# A nanobody against an ArsC family reductase from Methylomonas

The target is an ArsC family reductase from Methylomonas: MQTHPIIVYGIKNCDSVKKARAWLDGRQLGYRFHDYRVDGLEPALLQQFIDKLGMDAVLNQRSSSWRQLGDEQKSDLTPEKTLQLMLSIPTLIKRPIVAIGDQLLIGFNPDQYAAML

The starting nanobody, numbered sequentially along its chain: QVQLQESGGGLVQPGGSLRLSCAASGFTISDYFLRWYRQAPGEEREFVAFISSLLPLPNYADSVKGRFTISRDNGKNTLYLQMNSLKPEDTAVYFCVADDLRFSSSWGQGTQVTVSS

Backbone model:
Amino acid sequence: MQTHPIIVYGIKNCDSVKKARAWLDGRQLGYRFHDYRVDGLEPALLQQFIDKLGMDAVLNQRSSSWRQLGDEQKSDLTPEKTLQLMLSIPTLIKRPIVAIGDQLLIGFNPDQYAAML
Amino acid sequence: QVQLQESGGGLVQPGGSLRLSCAASGFTISDYFLRWYRQAPGEEREFVAFISSLLPLPNYADSVKGRFTISRDNGKNTLYLQMNSLKPEDTAVYFCVADDLRFSSSWGQGTQVTVSS
């Protein structure tokens, strides 16, 4: 019996997002998928991810989008500037972020999902 | 006190163009996160576009990229959405949204866009 709402945040065509959704589907668990490129991302929601997980955990510095940023965009990063970069370029946000109740989990991590269910 | 008023909607043929305006009063848009959303009858609200306060980095839903342009005029305290190459699927009520620095959202009343031959 599922007692916690599950939300998968990310971008539809990302491998790790597909794996997370397939894992949930295989267990017949209901979830909502929030696609940043379709549903957008409210600034308050992204700030909530940062508050709970930390900026270093949320920011995807290994993405091609990060590598394509100019030196000015990457210099003198304040939390406000970094938040605005991620809102403007959602591929800078690590994906998926899976919410199970009030818990947030980064990446495809089925052992952690099972522990929270 | 914070008020957003959209205008510029109407009936247009496929392939046509419209420019939406969102006049802000009770606050100065330059420090706000600004977004456009739309809602077709019987559907959930859908993200359209985002423009940040600090960076000239707009973000668009995949469904409108290359056709829509978000911009702001801080001197007129107004947000714009230029919509080109309109399709029947773009038919919706369009809302402007402003998020303050404490992430409280203010929504306009909406303006109807109808794309029909």

Every structure and every better-or-worse verdict here is a computer prediction with no measurement behind it, so whether any of these designs really binds is unknown.

## CDR2 and its neighbors around Q84

Binder residue L55 sits in CDR2, with its side chain against Q84 and L85 of the target. What happens when it becomes the smaller valine, L55V?

Prediction: the mutant scores above the starting design, and V55 is carried forward. The new side chain still rests against Q84 and L85, while L57, close by in the binder, now also reaches the target's I89. Valine keeps this spot apolar, but the contacts at position 55 are unchanged and do not themselves explain the gain.

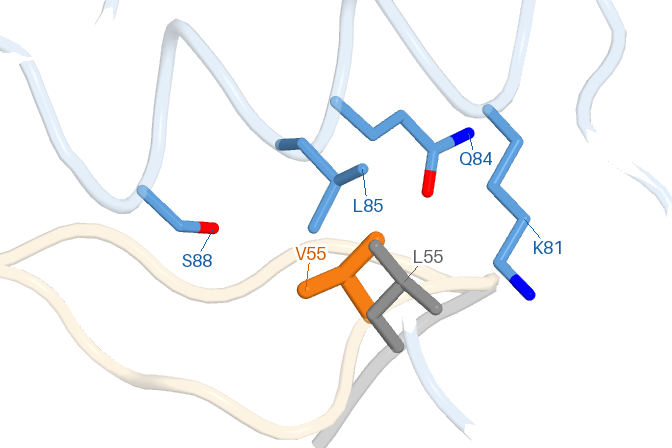
L55V in CDR2, with the old side chain in gray, the new one in orange and target residues K81, Q84, L85 and S88 in blue. Only one of the repeated predictions is pictured each time, with dashes for its possible hydrogen bonds; a bond that most other predictions lack is treated as absent in the text.

The next mutant combines L54I, L57R, D99G and L101W. In CDR2, L54 lies against E80, K81 and Q84 of the target and its backbone hydrogen-bonds to Q84; L57 makes a backbone hydrogen bond to S88 and touches I89. In CDR3, D99 rests on P43 and L101 only grazes E80. Can all four change together?

Prediction: this combination is computed to be strongly unfavorable, and the running best stays as it was. The model gives no placement reliable enough to read new contacts from. One suspect is L57R, which would bring a positive charge to the apolar I89, but nothing here separates it from the other changes.

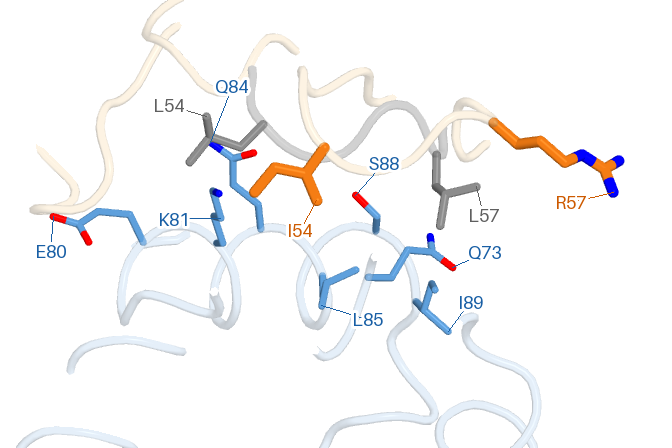
L54I and L57R in CDR2, near target residues Q73, E80, K81, Q84, L85, S88 and I89.

F33, in CDR1, sits against P43, Q84 and L87 of the target. What if it gains a hydroxyl group through F33Y, while V55, beside Q84 and L85, changes through V55L?

Prediction: binding is weaker than for the running best, which is kept. Y33 and L55 hold the same contacts as the residues they replace, but the binder's L57 loses its touch on I89. Since V55L simply reverses the earlier L55V, that reversal could account for the drop; the effect of F33Y remains unresolved.

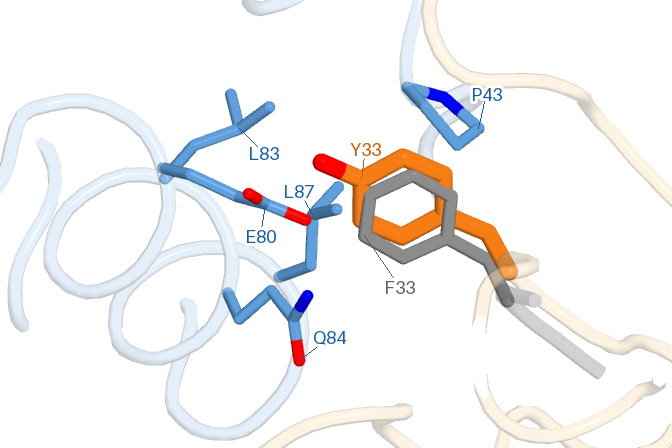
F33Y in CDR1, near target residues P43, E80, L83, Q84 and L87.

L54 lies along E80, K81 and Q84, anchored by its backbone hydrogen bond to Q84. How does L54I fare as a single change?

Prediction: the mutant scores below the running best, so L54 stays. I54 keeps the backbone bond and its contacts with K81 and Q84, but no longer rests against E80. The two side chains are equally apolar and equal in size, so the difference probably comes down to shape, and the contacts explain it only loosely.

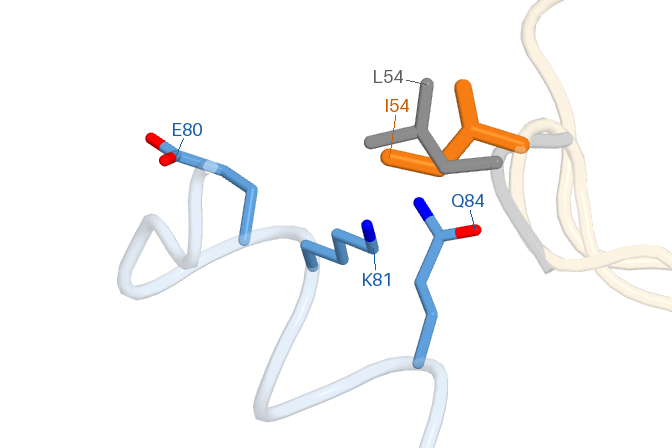
L54I in CDR2, near target residues E80, K81 and Q84.

Back at position 55, V55 touches Q84 and L85. Would a slightly larger apolar side chain, V55I, change the picture?

Prediction: the change is tolerated, coming out about level with the running best, which keeps its valine. I55 touches K81 as well as Q84 and L85. Isoleucine is apolar like valine, which probably explains why it is accepted, though its extra contact brings no computed gain.

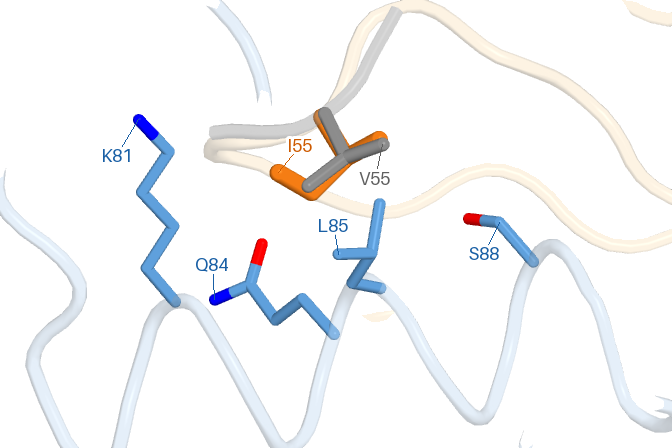
V55I in CDR2, near target residues K81, Q84, L85 and S88.

## CDR2 from Q84 to P90

The next mutant carries F50L, L54R, P58Q and N59F, all in CDR2. F50 lies against L87 and S88 of the target, L54 covers E80, K81 and Q84 and bonds to Q84 through its backbone, and P58 lightly meets S88. N59 uses its side chain to hydrogen-bond to the backbone of L87 and also rests on S88 and P90. Does the loop accept all of this?

Prediction: binding is far weaker, and none of the changes is kept. The predicted complex is too uncertain to show what the new residues touch. Phenylalanine at position 59 cannot make the hydrogen bond that N59 makes, a plausible part of the loss, though the four changes are not separated.

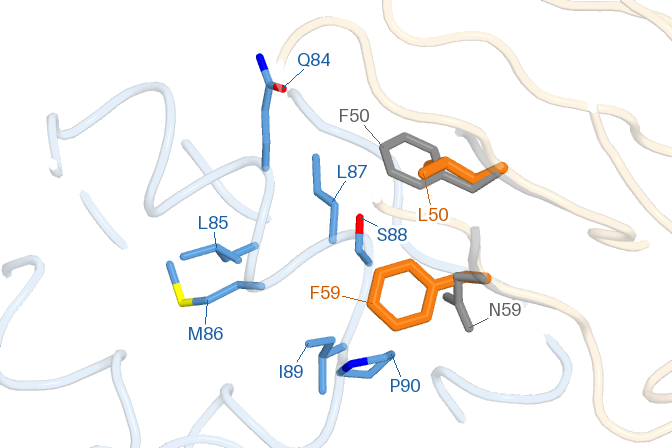
N59F and F50L laid onto the earlier design's pose, near target residues Q84, L85, M86, L87, S88, I89 and P90.

What about a smaller set, L57I with N59K? L57 holds S88 by a backbone hydrogen bond and touches I89, while the side chain of N59 bonds to the backbone of L87 and rests on S88 and P90.

Prediction: the pair is computed to be highly damaging, and the running best is unchanged. Again the binder cannot be placed with any assurance. L57I is a mild swap between apolar residues, so the longer, positively charged lysine is the likelier problem, but this mutant alone cannot settle it.

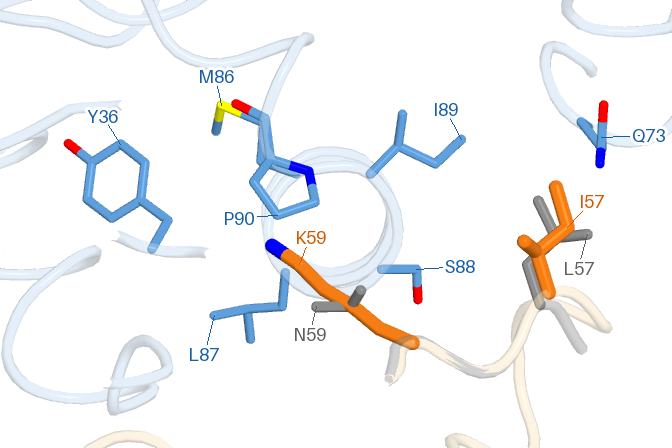
N59K and L57I laid onto the earlier design's pose, near target residues Y36, Q73, M86, L87, S88, I89 and P90.

S52 is a small CDR2 residue that hydrogen-bonds to the target's Q84 and lies against it. Could a large aromatic residue, S52Y, do more there?

Prediction: the mutant scores far below the running best, and S52 remains. No trustworthy arrangement at the interface emerges for Y52. Tyrosine is much bulkier than serine, so crowding is the likely reason, and here a single change carries the whole effect.

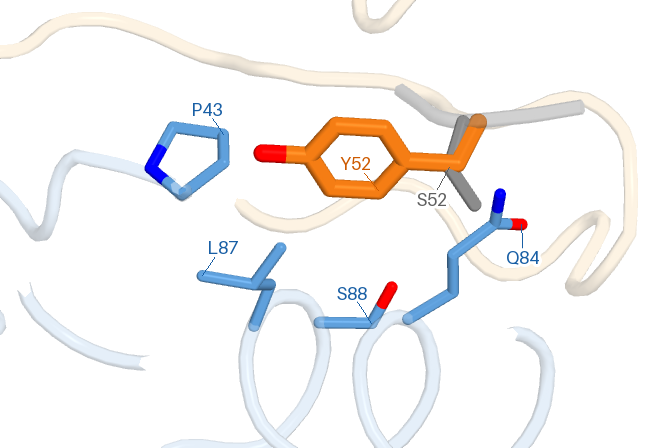
S52Y in CDR2, near target residues P43, Q84, L87 and S88.

A broader mutant brings F33L, L57W, P58F and N59L. The old residues are F33 against P43, Q84 and L87; L57 bonded through its backbone to S88 and touching I89; P58 just meeting S88; and N59 bonded by its side chain to the backbone of L87, with S88 and P90 alongside. Is more apolar surface an advantage here?

Prediction: it is computed to be strongly unfavorable, and the running best stands. The new contacts cannot be judged, because the modelled position of the binder is unreliable. Tryptophan and phenylalanine are far bulkier than the residues they replace, so crowding may contribute, but no one change can be blamed.

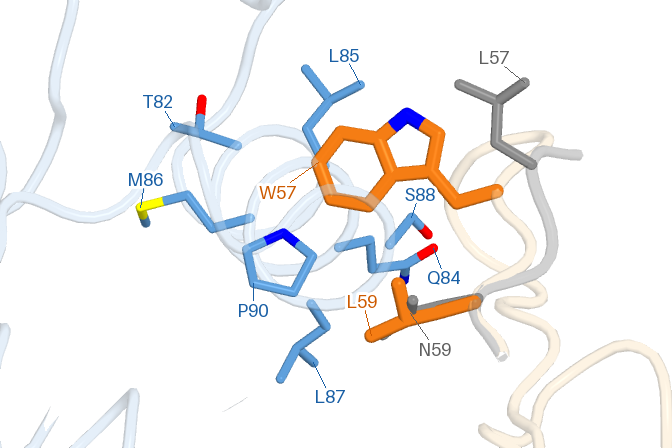
L57W and N59L laid onto the earlier design's pose, near target residues T82, Q84, L85, M86, L87, S88 and P90.

Now a pair of apolar-for-apolar swaps: F50L and L57M. F50 lies against L87 and S88, and L57 has its backbone bond to S88 and its contact with I89. Are they interchangeable with their replacements?

Prediction: binding is much weaker, and both changes are dropped. The interface is not predicted clearly enough to describe. F50L gives up an aromatic ring where F50 meets L87, which may matter more than the modest swap to methionine, but the pair was not split.

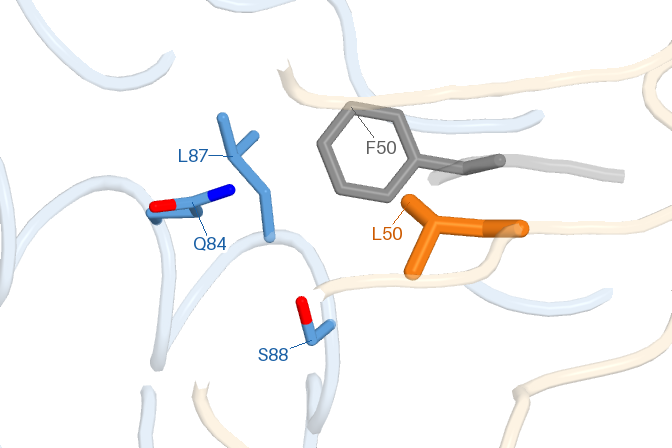
F50L in CDR2, near target residues Q84, L87 and S88.

## The wider surface from P43 to S88

This mutant touches all three loops, with F33E, S52R, V55Y and F103Y. F33 sits against P43, Q84 and L87; S52 hydrogen-bonds to Q84 and lies against it; V55 touches Q84 and L85. In CDR3, F103 covers P43, A44, Q47 and L83. What does adding polarity and charge across the loops do?

Prediction: the mutant falls far below the running best, which does not change. There is no dependable model of how the new residues would sit. F33E would set a negative charge among partly apolar neighbors, a likely cost, but the contributions of the four changes cannot be told apart.

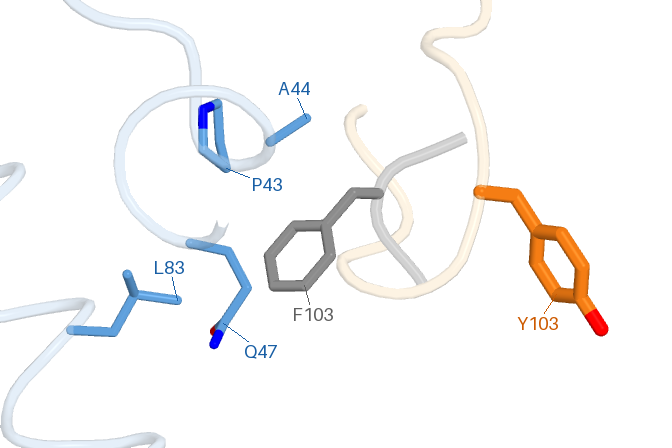
F103Y laid onto the earlier design's pose, near target residues P43, A44, Q47 and L83.

Next come F50Y, L54F, L57A and P58G, all in CDR2. F50 contacts L87 and S88; L54 covers E80, K81 and Q84, with a backbone bond to Q84; L57 bonds to S88 through its backbone and touches I89; P58 has only a light contact with S88. Can the loop be resized this way?

Prediction: the result is heavily damaging, and the running best is kept. The computed pose is too doubtful to assign contacts. Alanine is too small to replace much of leucine's apolar surface beside I89, one possible contributor among four unseparated changes.

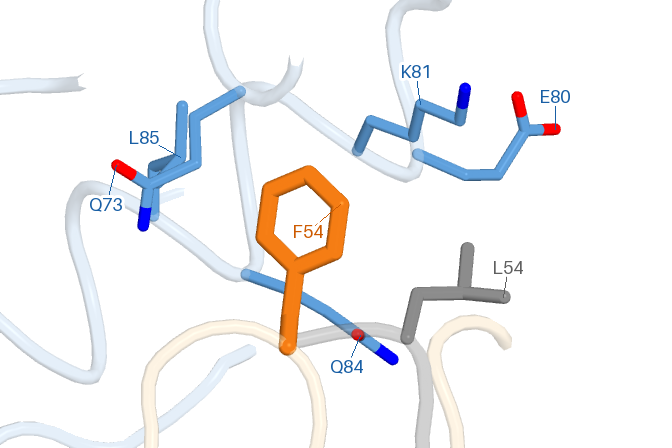
L54F in CDR2, near target residues Q73, E80, K81, Q84 and L85.

## CDR2 at Q84, S88 and I89

The next mutant pairs S52G with L57I. S52 hydrogen-bonds to Q84 and lies against it, and L57 holds S88 by its backbone while touching I89. What follows from removing one side chain and reshaping the other?

Prediction: the pair is advantageous, and both G52 and I57 join the running best. G52 merely grazes Q84, so that hydrogen bond is gone, and the binder's F33 no longer reaches L87. I57 keeps the backbone bond and rests against both S88 and I89. That added apolar contact may outweigh what is lost, though the two changes were not tested apart.

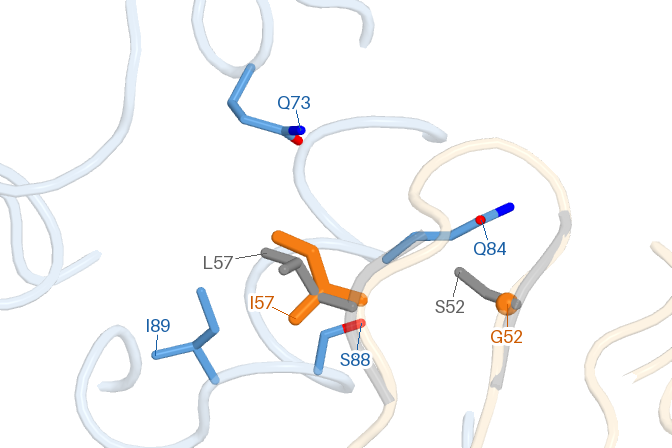
L57I and S52G in CDR2, near target residues Q73, Q84, S88 and I89.

I57 now has its backbone bond to S88 and its side chain against S88 and I89. What does a negative charge do there, in I57E?

Prediction: the mutant scores below the running best, and I57 stays. E57 keeps the backbone bond to S88, but its side chain loses both S88 and I89. A charged side chain is a poor match for apolar I89, which likely explains the drop.

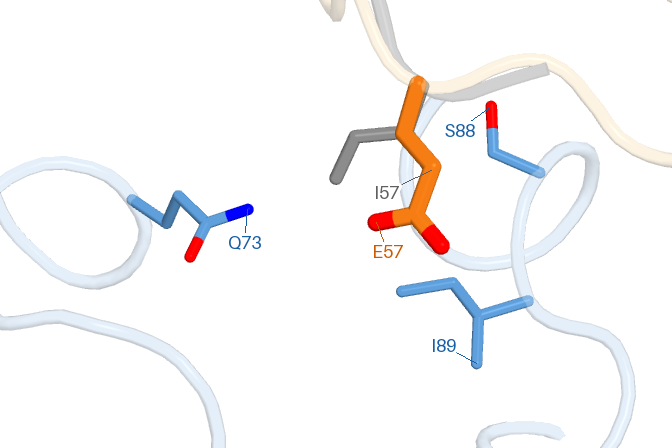
I57E in CDR2, near target residues Q73, S88 and I89.

V55 rests against Q84 and L85, and in the current model its backbone also hydrogen-bonds to Q84. With the positively charged K81 nearby, how does V55E do?

Prediction: the change is computed to be very unfavorable, and V55 remains. E55 keeps the backbone bond and the contact with L85 and gains one with K81, but its side chain leaves Q84, and I57 loses I89. Any attraction to K81 apparently fails to repay the cost of placing a charge beside apolar L85.

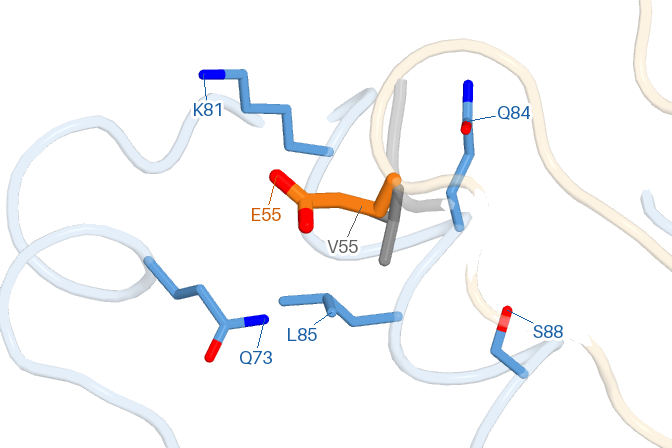
V55E in CDR2, near target residues Q73, K81, Q84, L85 and S88.

Glutamine is polar but uncharged. Does V55Q, at the same spot against Q84 and L85, behave differently?

Prediction: binding is again far weaker, and the running best is untouched. Q55 keeps the backbone bond to Q84 and the contacts with Q84 and L85, and even adds K81, so the contacts do not explain the loss. The likely issue is polarity where an apolar side chain is preferred.

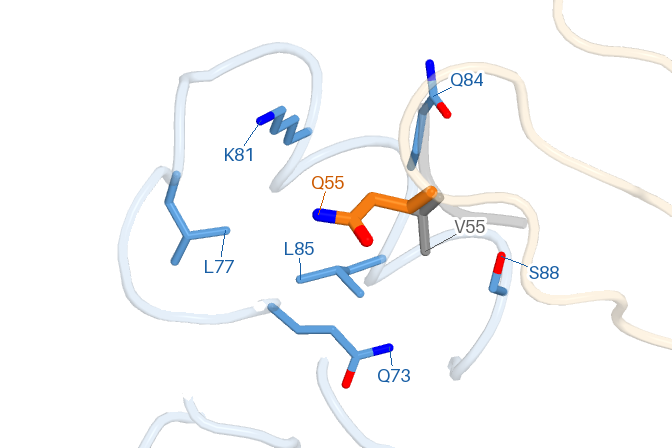
V55Q in CDR2, near target residues Q73, L77, K81, Q84, L85 and S88.

## The three loops around E80

The next mutant holds S53R, L54V, L101W and F103V. S53 hydrogen-bonds to Q84 both through its backbone and by a second bond. L54 lies against E80, K81 and Q84, with its own backbone bond to Q84. In CDR3, L101 grazes E80 and F103 covers P43, A44, Q47 and L83. Do new contacts with the acidic E80 make up for what changes elsewhere?

Prediction: the mutant scores below the running best, so none of it is kept. R53 forms a salt bridge with E80 and keeps its backbone bond, W101 now rests against Q47, E80 and L83, and F33 regains L87. But V54 touches only Q84, still with its backbone bond, and V103 has no lasting contact with the target. Losing the large aromatic F103 probably costs more than the new contacts return, though the changes arrive together.

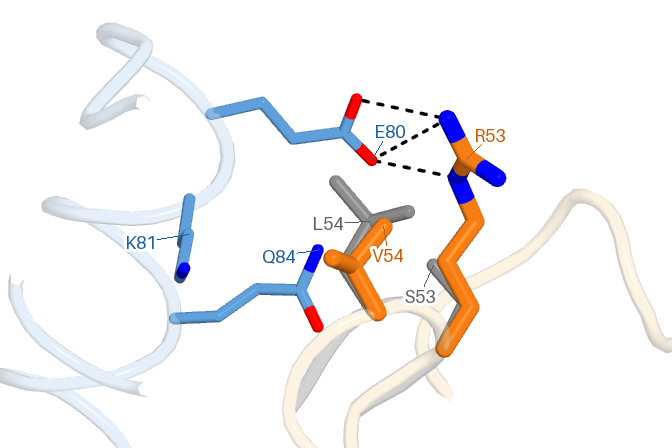
L54V and S53R in CDR2, near target residues E80, K81 and Q84.

F33Y and L54I now return together, on the updated design, with S104N and S105K. F33 currently sits against P43 and Q84, and L54 against E80, K81 and Q84, with its backbone bond to Q84. S104 and S105, in CDR3, have no steady contact with the target. How does this group do?

Prediction: the mutant is computed to be favorable, and all four changes are carried forward. Y33 rests against P43, L83, Q84 and L87 and hydrogen-bonds to E80, while K105 forms a salt bridge with E42. I54 keeps E80, Q84 and its backbone bond but gives up K81, and N104 still has no steady contact. The binder's K65 also no longer sits close to the like-charged R37. The new polar links to two acidic target residues are a likely source of the gain, though no single change can be credited.

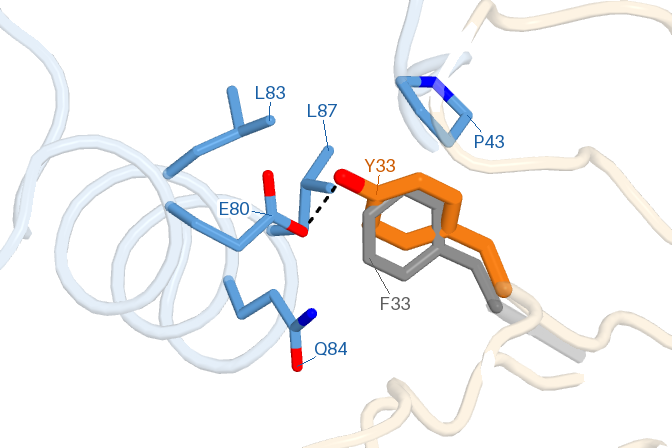
F33Y in CDR1, near target residues P43, E80, L83, Q84 and L87.

## CDR2 at P56 and P58

P56 has no steady contact with the target, and P58 only skims S88. Does replacing both prolines, through P56L and P58A, matter?

Prediction: the mutant comes out about level with the running best, which keeps its prolines. L56 still finds no steady partner and A58 still just meets S88. Elsewhere, Y33 loses L83 and I54 loses E80, with no clear computed penalty. Neither proline side chain does much at the interface, which probably explains the indifference.

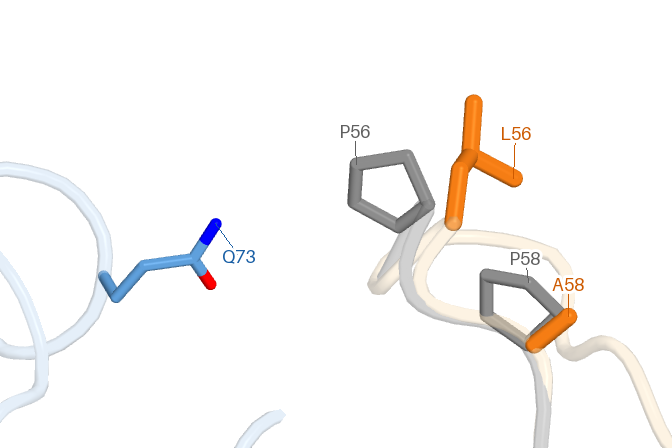
P58A and P56L in CDR2, near target residue Q73.

## The final design

The best design overall is the mutant that brought in Y33, I54, N104 and K105, on top of G52, V55 and I57. Its predicted binding is far stronger than that of the starting nanobody.

The final nanobody: QVQLQESGGGLVQPGGSLRLSCAASGFTISDYYLRWYRQAPGEEREFVAFIGSIVPIPNYADSVKGRFTISRDNGKNTLYLQMNSLKPEDTAVYFCVADDLRFNKSWGQGTQVTVSS

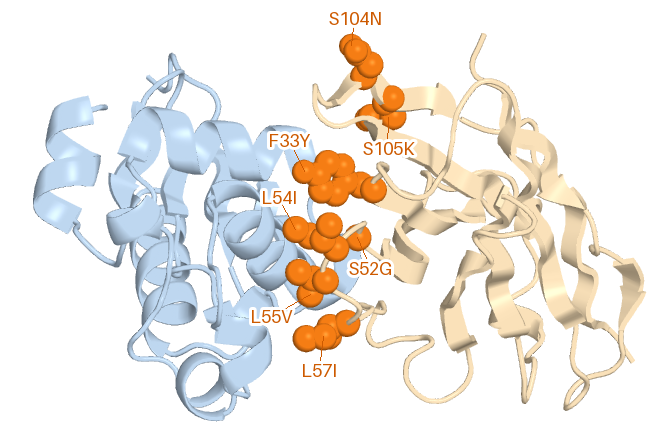
The whole final complex, with the target in pale blue, the binder in pale orange and the side chains that differ from the start as orange spheres.

## What this target wants from a binder

The predictions favor an apolar CDR2 laid along the target from Q84 to P90. Position 55 gives the clearest lesson: valine or isoleucine suits the surface by Q84 and L85, leucine is less favored, and glutamate and glutamine are each strongly disfavored, even when they reach K81. Position 57 favors isoleucine beside S88 and I89, and glutamate there is unfavorable.

At position 52 the predictions favor something small. Tyrosine alone is very damaging, while glycine appears in a successful pair. N59, with its side-chain bond to the backbone of L87, and F50, against L87 and S88, look worth keeping: every mutant that replaced either fared far worse, though always alongside other changes. F103 deserves similar caution, as a broad aromatic contact across P43, A44, Q47 and L83.

Position 54 wants an apolar side chain, but the choice depends on its surroundings: isoleucine is unfavorable alone in an earlier design, yet part of a favorable group later. Tyrosine at 33 follows a similar pattern, with a hydrogen bond to E80 in the final model. The target's acidic residues also offer openings for positive charge, as K105 does with E42, but the arginine that reached E80 came in a mutant that scored lower, so a salt bridge is no guarantee.

What the predictions advise against is charge or polarity beside L85 and I89, and bulk at position 52. P56 and P58 leave more freedom, at least for the modest changes to leucine and alanine.